The target is a DUF1934 domain-containing protein from Paenisporosarcina.

Target sequence: MNTKVKVRLKTTIRQPNEEPEIYELWATGTLIEKDETSYLKYAEVQDDKDVNTTVKMGETEALVLRSGGINMRLPFIKDSEQTGSYDSEYGMLMVTTNTRQMTFEQNEHDGHFVVQYDLDVSGQPVGEYTLEFHYTEGSQ

Starting minibinder sequence: GELEKQANTILLLALMFIDLLTGSDKTFDKLYEMLKEVLDKMDVSQEEKDEFYEAHRRIRRLWRRLQRENERRRRNYN

In silico complex, binder last:
């Protein structure tokens, strides 16, 4: 079942002794519900290439995939460390997510998915990330 | 070598910040300084070093373009 949605992503990055950095993305996309699992998909154009993002949302596990001009895999399991990857022409980076909190709530017209995690890239701590996805089914 | 891997990692971090839809002029300034420190140690031609600097500049320009496009999408979101 595929539903057109408006998507808002808020990313908050926290590092020790620094002000939080907050970024927002606005997009249109598709909510896909399959086998009792909800997926949020949206596309972007980066440097004349289509980049597709798929978010598998859940209360205990989640996955963020980006593909097209770049390939990224960020897995999340609540209260657990997972290994993901970022693959580009400059090589591959191993990334590690240490998920601290994860919530997923949706009703007939809206959804909210939040994951909070520590990110390491190639063994280097980057910071604490909070990803907040809000989507609203087609409004008229 | 090891220094080339470090330089490529810095470029990968820049791309990753774009992919996570994050970053600021401060972020890219920090990445530039890290890149410069690594390149200053590399025993390669200046032409080769300039390729890394150009890659960083290209990534930063892409980030700024995407920020402008995102602002347009925000205005049309409603």
């Amino acid at each position: 079942m595929n539903t057109k949605v408006k998507v808002r992503l808020k990313t908050t990055i926290r590092q020790p002794n620094e002000e939080p950095e907050i970024y927002e993305l606005w997009a249109t996309g598709t909510l896909i519900e399959k086998d009792e699992t909800s997926y949020l998909k949206y596309a972007e154009v980066q440097d004349d290439k289509d980049v597709n993002t798929t978010v598998k949302m859940g209360e205990t596990e989640a996955l963020v995939l980006r593909s097209g001009g770049i390939n990224m895999r960020l897995p999340f399991i609540k209260d657990s460390e997972q290994t993901g990857s970022y693959d580009s022409e400059y090589g591959m980076l191993m990334v590690t997510t240490n998920t601290r909190q994860m919530t997923f709530e949706q009703n007939e017209h809206d959804g909210h998915f939040v994951v909070q995690y520590d990110l390491d890239v190639s063994g280097q701590p980057v910071g604490e990330y909070t990803l907040e996805f809000h989507y609203t089914e087609g409004s008229q | 070598g090891e220094l080339e891997k470090q330089a490529n990692t810095i470029l990968l971090l820049a791309l990753m910040f774009i992919d996570l839809l994050t970053g600021s002029d401060k972020t890219f300034d920090k990445l530039y300084e890290m890149l410069k420190e690594v390149l200053d140690k590399m025993d390669v031609s200046q032409e080769e070093k300039d390729e890394f600097y150009e890659a960083h500049r290209r990534i930063r320009r892409l980030w700024r373009r995407l920020q402008r496009e995102n602002e347009r999408r925000r205005r049309n979101y409603n």

All structures and binding outcomes described here come from computational prediction, and none has been measured.

The first design carries the mutation K26N and leaves predicted binding essentially unchanged. Lys26, in the binder's second helix, only grazes the target's Glu18, and asparagine finds no lasting partner. With so little contact, there is probably little to lose. The starting design remains the parent sequence, the one on which the next mutation is made.

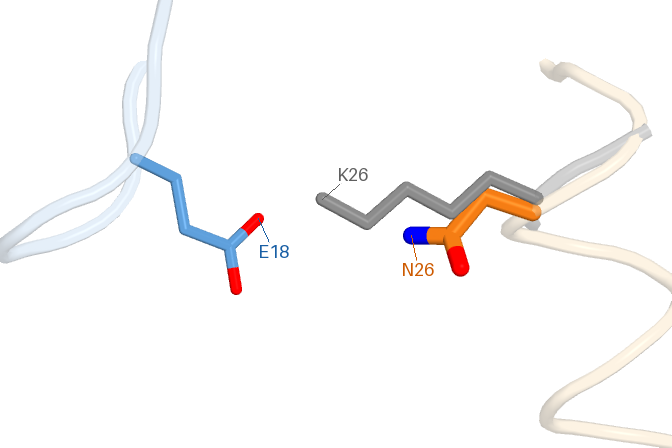
K26N beside target Glu18, with the old side chain in gray, the new one in orange and the target in blue. Only one of the repeated predictions is pictured each time, with dashes for its possible hydrogen bonds; the text counts only contacts that most of the models share.

L21N is predicted to strengthen binding. In the loop after the binder's first helix, Leu21 rests against target Leu25. Asparagine keeps that contact and adds a hydrogen bond to the backbone of target Glu24. A strand's backbone can offer polar partners that leucine cannot use, which may explain the gain. L21N joins the parent sequence.

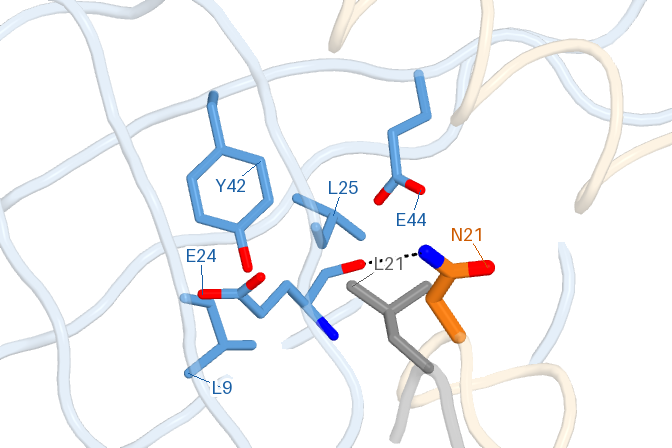
L21N among target residues including Leu9, Glu24 and Leu25.

The N70M design is far inferior by the score. Asn70, in the binder's third helix, hydrogen-bonds to the backbone of target Glu24 and Trp26 and lies against Trp26. Methionine touches target Leu25 instead and makes neither bond. A nonpolar contact seems a poor substitute for an amide paired with this strand, and Asn70 stays.

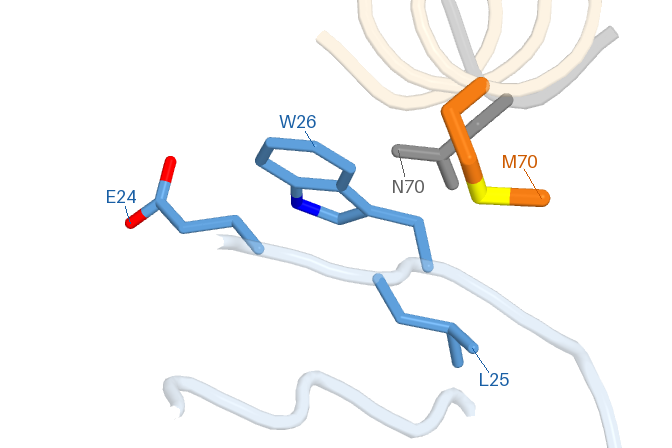
N70M alongside target Glu24, Leu25 and Trp26.

L62P is predicted to weaken binding sharply. Binder Leu62 sits in the third helix against target Asp47. The mutant cannot be placed reliably on the target, so its contacts are unknown. Proline lacks the backbone hydrogen that a helix needs and may distort the binder itself. The mutation is dropped.

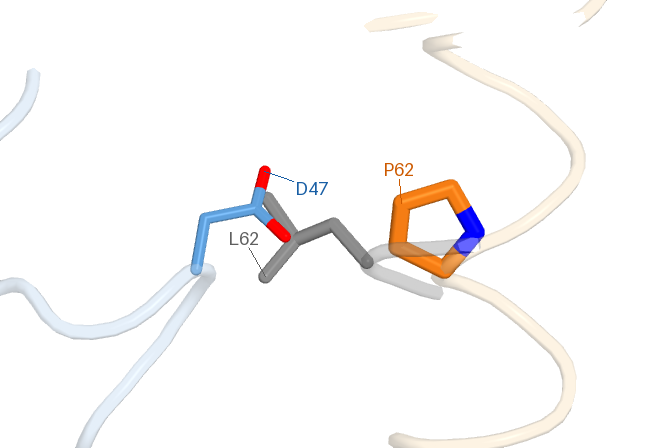
The site of L62P, with target Asp47.

With T22S, the design is superior by the score. Thr22 in the binder's loop touches target Thr11, Ile13 and Tyr23, and serine keeps the latter two. Elsewhere, binder Phe17 reaches target Val126, binder Asn21 meets target Leu9, and binder Asp19 gains a hydrogen bond to target Tyr86. Removing a methyl group may let the whole segment settle more comfortably. T22S is carried forward.

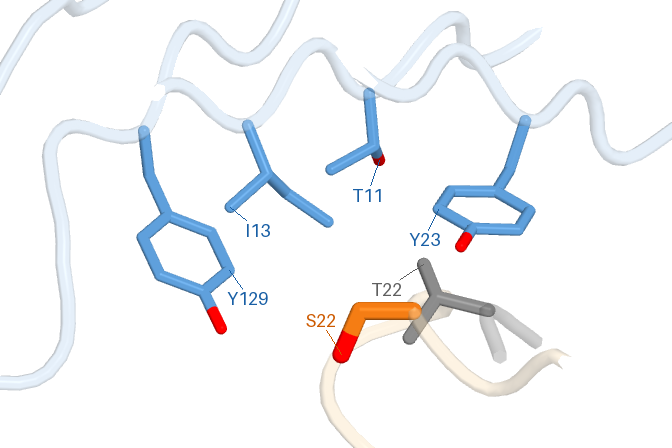
T22S near target Thr11, Ile13, Tyr23 and Tyr129.

Stronger binding is predicted for M16F. Met16, in the binder's first helix, contacts target Tyr86 and Val121. Phenylalanine reaches a wider patch of the target that includes Met72, Tyr86, Leu93, Val95 and Leu119. Its broad, rigid ring probably fills this hydrophobic space more completely, although binder Leu20 loses touch with target Met72. This design becomes the parent sequence.

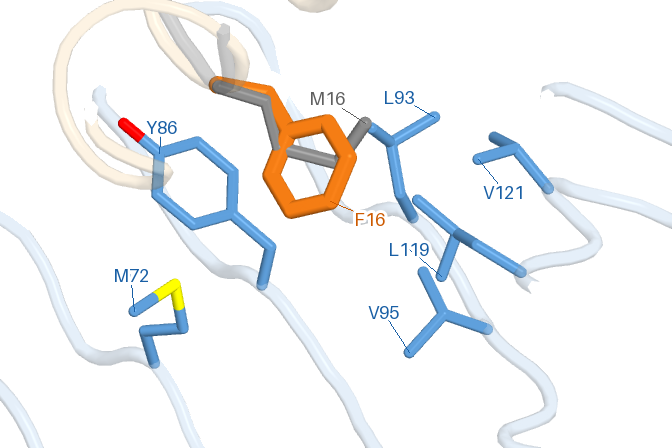
M16F surrounded by target Met72, Tyr86, Leu93, Val95, Leu119 and Val121.

I59A makes the design far inferior by the score. From the binder's third helix, Ile59 leans on target Tyr90, a contact that alanine cannot maintain. Binder Leu11 also loses its hold on that tyrosine, which suggests that the isoleucine supports a small hydrophobic cluster around the ring. Ile59 is retained.

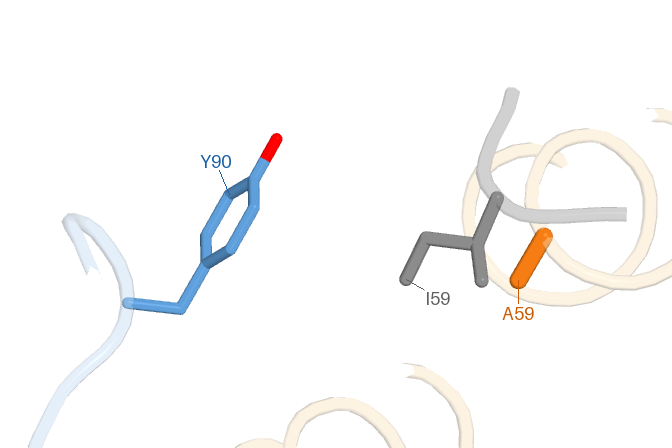
I59A next to target Tyr90.

D19E is predicted to weaken binding. Asp19, in the binder's first helix, forms a salt bridge with target Arg66, hydrogen-bonds to target Tyr86 and touches target Ile70. Glutamate preserves the salt bridge but bonds to target Gln46 in place of Tyr86, and the backbone hydrogen bond between binder Leu15 and that tyrosine also disappears. The charge is the same, so the extra length is the likely problem. The parent sequence keeps aspartate.

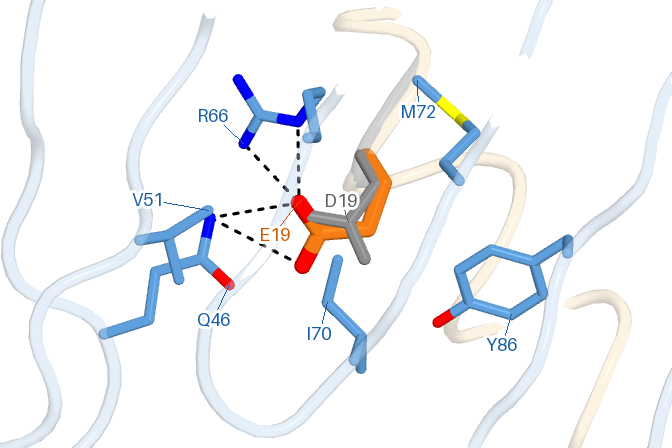
D19E with nearby target residues, including Gln46, Arg66, Ile70 and Tyr86.

Much weaker binding is predicted for L20Y. At the end of the binder's first helix, Leu20 lies against target Tyr129. Tyrosine adds contacts with the target's Met72, Leu74, Tyr117 and Leu131, including a hydrogen bond to Tyr117. However, binder Phe16 loses target Leu93, and binder Asn21 loses its contact with target Leu9 and its hydrogen bond to target Thr11. Accommodating a polar group here may displace the neighbors, so a side chain can gain contacts while the design suffers. L20Y is set aside.

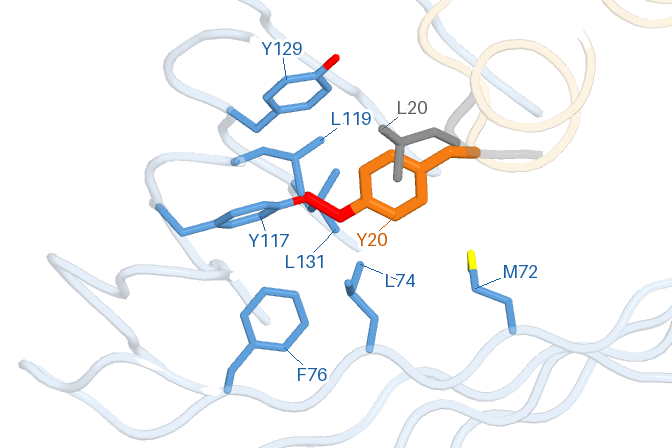
L20Y among target residues including Met72, Leu74, Tyr117, Tyr129 and Leu131.

The L12A design is superior by the score. Leu12, in the binder's first helix, touches the target's Tyr86, Tyr90, Gly91, Met92 and Leu93, whereas alanine touches only Leu93. Farther away, binder Ser22 gains packing and a hydrogen bond with target Tyr129, and binder Asn70 packs against target Trp26. One reading is that leucine crowds the target's loop and alanine lets the binder seat better overall. L12A enters the parent sequence.

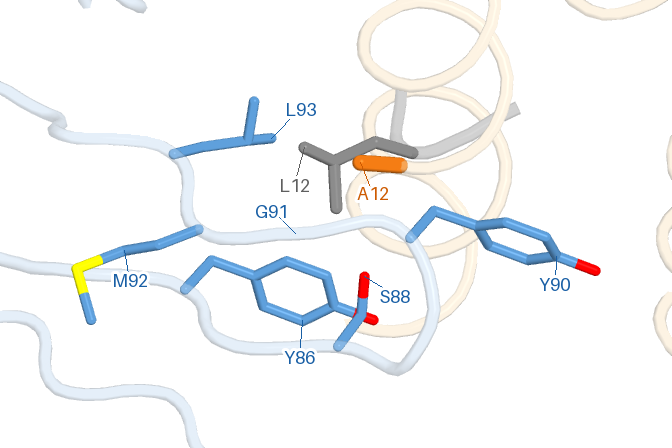
L12A facing target Tyr86, Ser88 and the stretch from Tyr90 to Leu93.

F16I is predicted to weaken binding. Isoleucine at binder position 16 retains target Tyr86 and Val121 but gives up the ring's contacts with the target's Met72, Leu93, Val95 and Leu119. This is the footprint methionine had, supporting the idea that the patch favors an aromatic ring's breadth as well as its hydrophobicity. Phe16 stays.

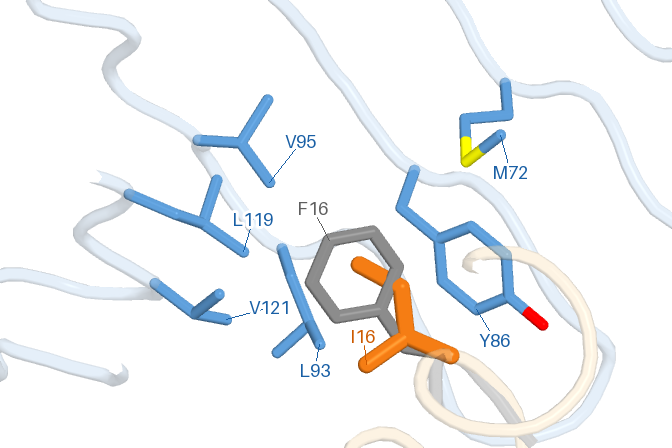
F16I within the target patch of Met72, Tyr86, Leu93, Val95, Leu119 and Val121.

By the score, N21G is inferior to the parent sequence. Binder Asn21 now contacts target Leu9 and Thr11, with hydrogen bonds to Thr11 and the backbone of target Tyr23. Glycine merely brushes the surface, and binder Ser22 loses its hydrogen bond to target Tyr129. The missing amide and a more flexible loop could both contribute. Asparagine is kept.

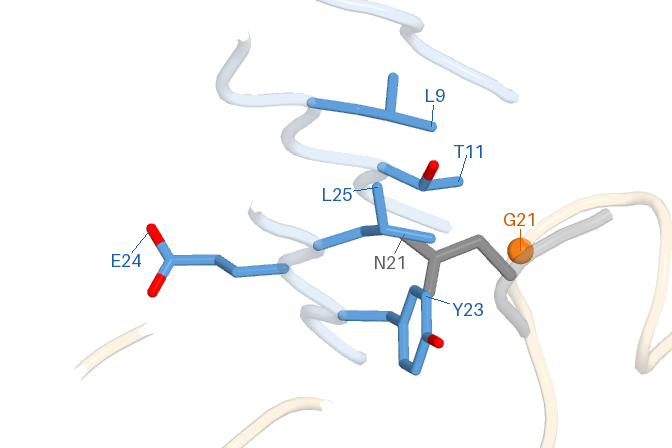
N21G near target Leu9, Thr11, Tyr23, Glu24 and Leu25.

D19V is predicted to weaken binding greatly. Valine lies against the target's Arg66, Ile70 and Met72, but it cannot reproduce binder Asp19's salt bridge to Arg66 or its hydrogen bonds to target Gln46 and Tyr86. Binder Leu15 also separates from Tyr86. Together with the milder setback from glutamate, this suggests that both charge and length matter. The mutation is discarded.

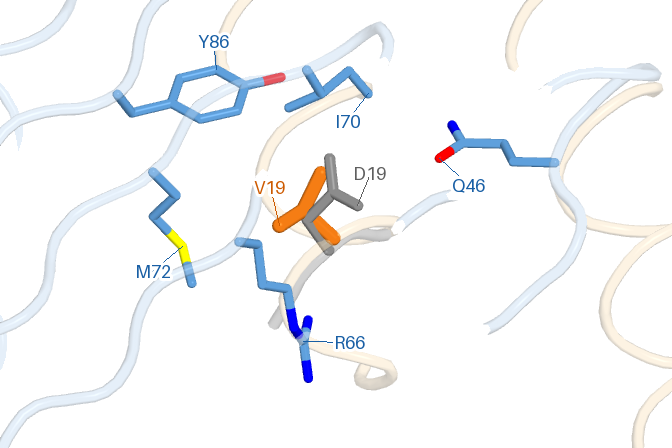
D19V with target Gln46, Arg66, Ile70, Met72 and Tyr86.

The A55L design is about level with the parent sequence by the score. Ala55, in the binder's third helix, sits against target Tyr90, while the larger leucine makes only glancing contact. The added bulk appears to supply no useful packing, and alanine remains.

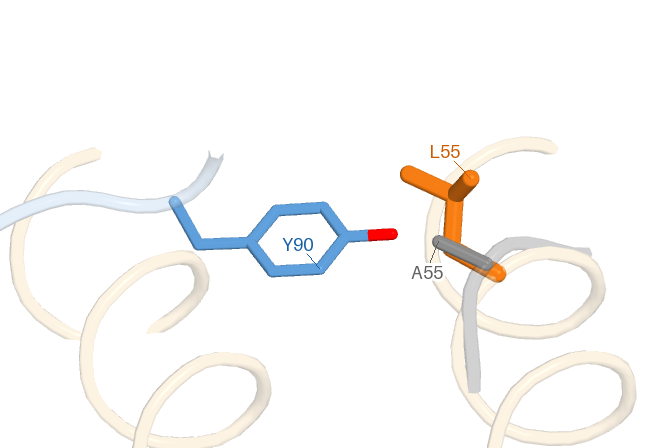
A55L beside target Tyr90.

R65H makes little difference to predicted binding. Arg65, also in the binder's third helix, forms a salt bridge with target Asp47, and histidine has no persistent partner. Salt bridges exposed to water often contribute little, which may be the case at this target loop. The parent sequence is unchanged.

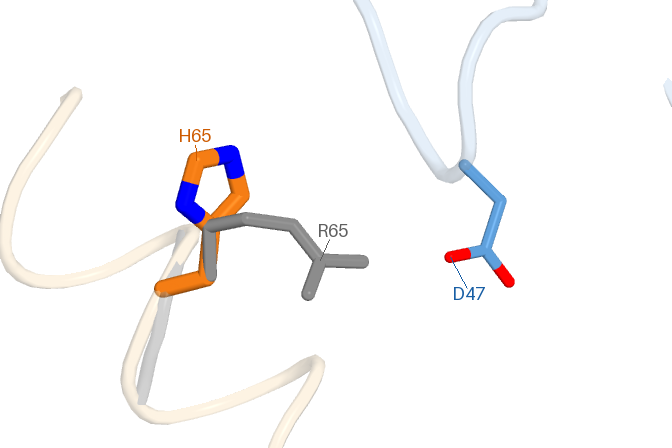
R65H opposite target Asp47.

L20Q yields a design that is far inferior by the score. Glutamine exchanges binder Leu20's packing against target Tyr129 for a hydrogen bond to target Tyr117. Binder Phe16 loses target Met72, and binder Asn21 again loses target Leu9 and its bond to target Thr11. Tyrosine and glutamine thus make the same new bond and disturb the same neighbors, suggesting that this site suits a nonpolar side chain. Leu20 is retained.

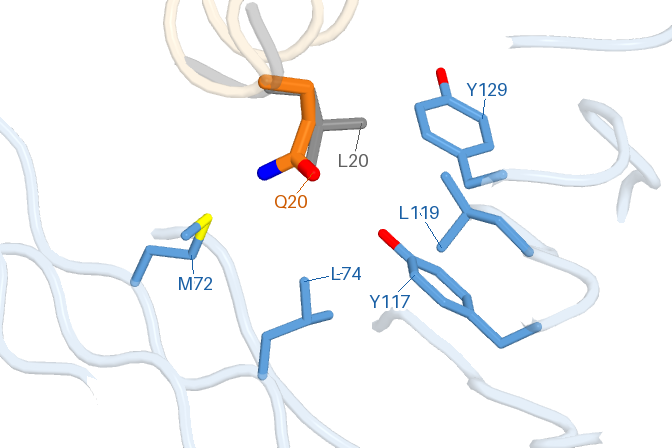
L20Q amid target Met72, Leu74, Tyr117, Leu119 and Tyr129.

Weaker binding is predicted for L15F. In the binder's first helix, either residue contacts target Tyr86 and Tyr90 and keeps the backbone hydrogen bond with Tyr86, so the direct contacts do not explain the result. Binder Ile59 does lose target Tyr90, hinting that the larger ring disturbs the packing there. Leucine stays.

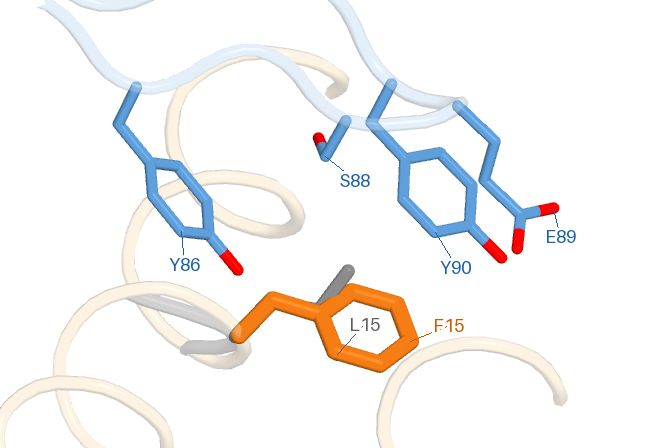
L15F against target Tyr86, Ser88, Glu89 and Tyr90.

R65L is comparable to the parent sequence by the score. Leucine only skims target Asp47, with which binder Arg65 forms its salt bridge. As with histidine, removing the bridge has no clear cost, so it is probably dispensable. The mutation is not adopted.

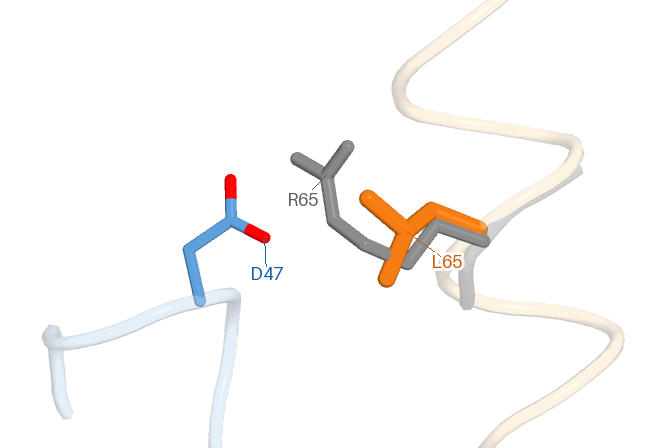
R65L near target Asp47.

The best design overall carries L12A/M16F/L21N/T22S. It is far superior to the start by the score, and its interface is predicted with confidence.

Final sequence: GELEKQANTILALALFFIDLNSGSDKTFDKLYEMLKEVLDKMDVSQEEKDEFYEAHRRIRRLWRRLQRENERRRRNYN

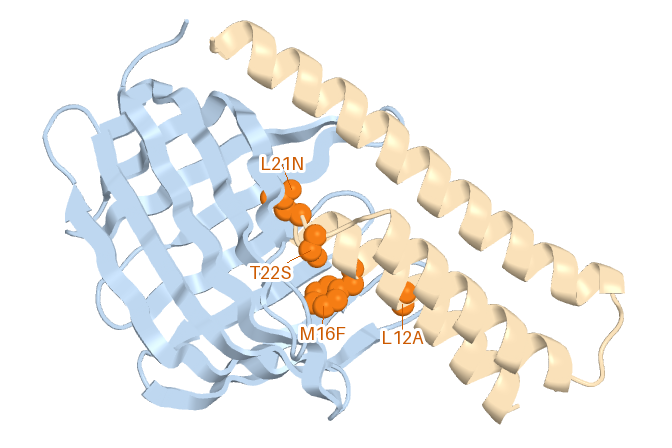
The whole final complex, with the target in pale blue, the binder in pale orange and the side chains that differ from the start as orange spheres.

Against this target, the predictions favor a binder whose first helix presents closely fitted hydrophobic side chains. Phenylalanine at position 16 covers the target patch around Met72, Tyr86 and Leu119, leucine at 20 meets target Tyr129, and a small alanine is preferred to leucine at 12. Binder Leu15 and, from the third helix, Ile59 hold target Tyr90.

The favored polar contacts come from short side chains: aspartate at binder position 19 for the target's Arg66, Gln46 and Tyr86, asparagines at 21 and 70 for the target's backbone between Tyr23 and Trp26, and serine at 22 beside target Tyr129. Binder positions 26, 55 and 65 are indifferent to the substitutions tried.

The predictions weigh most heavily against a polar residue at binder position 20, a nonpolar replacement at 19 or 70, a truncated side chain at 59 and a proline in the helix at 62. Less severely, they disfavor a longer acid at 19, a ring at 15, loss of the ring at 16 and glycine at 21.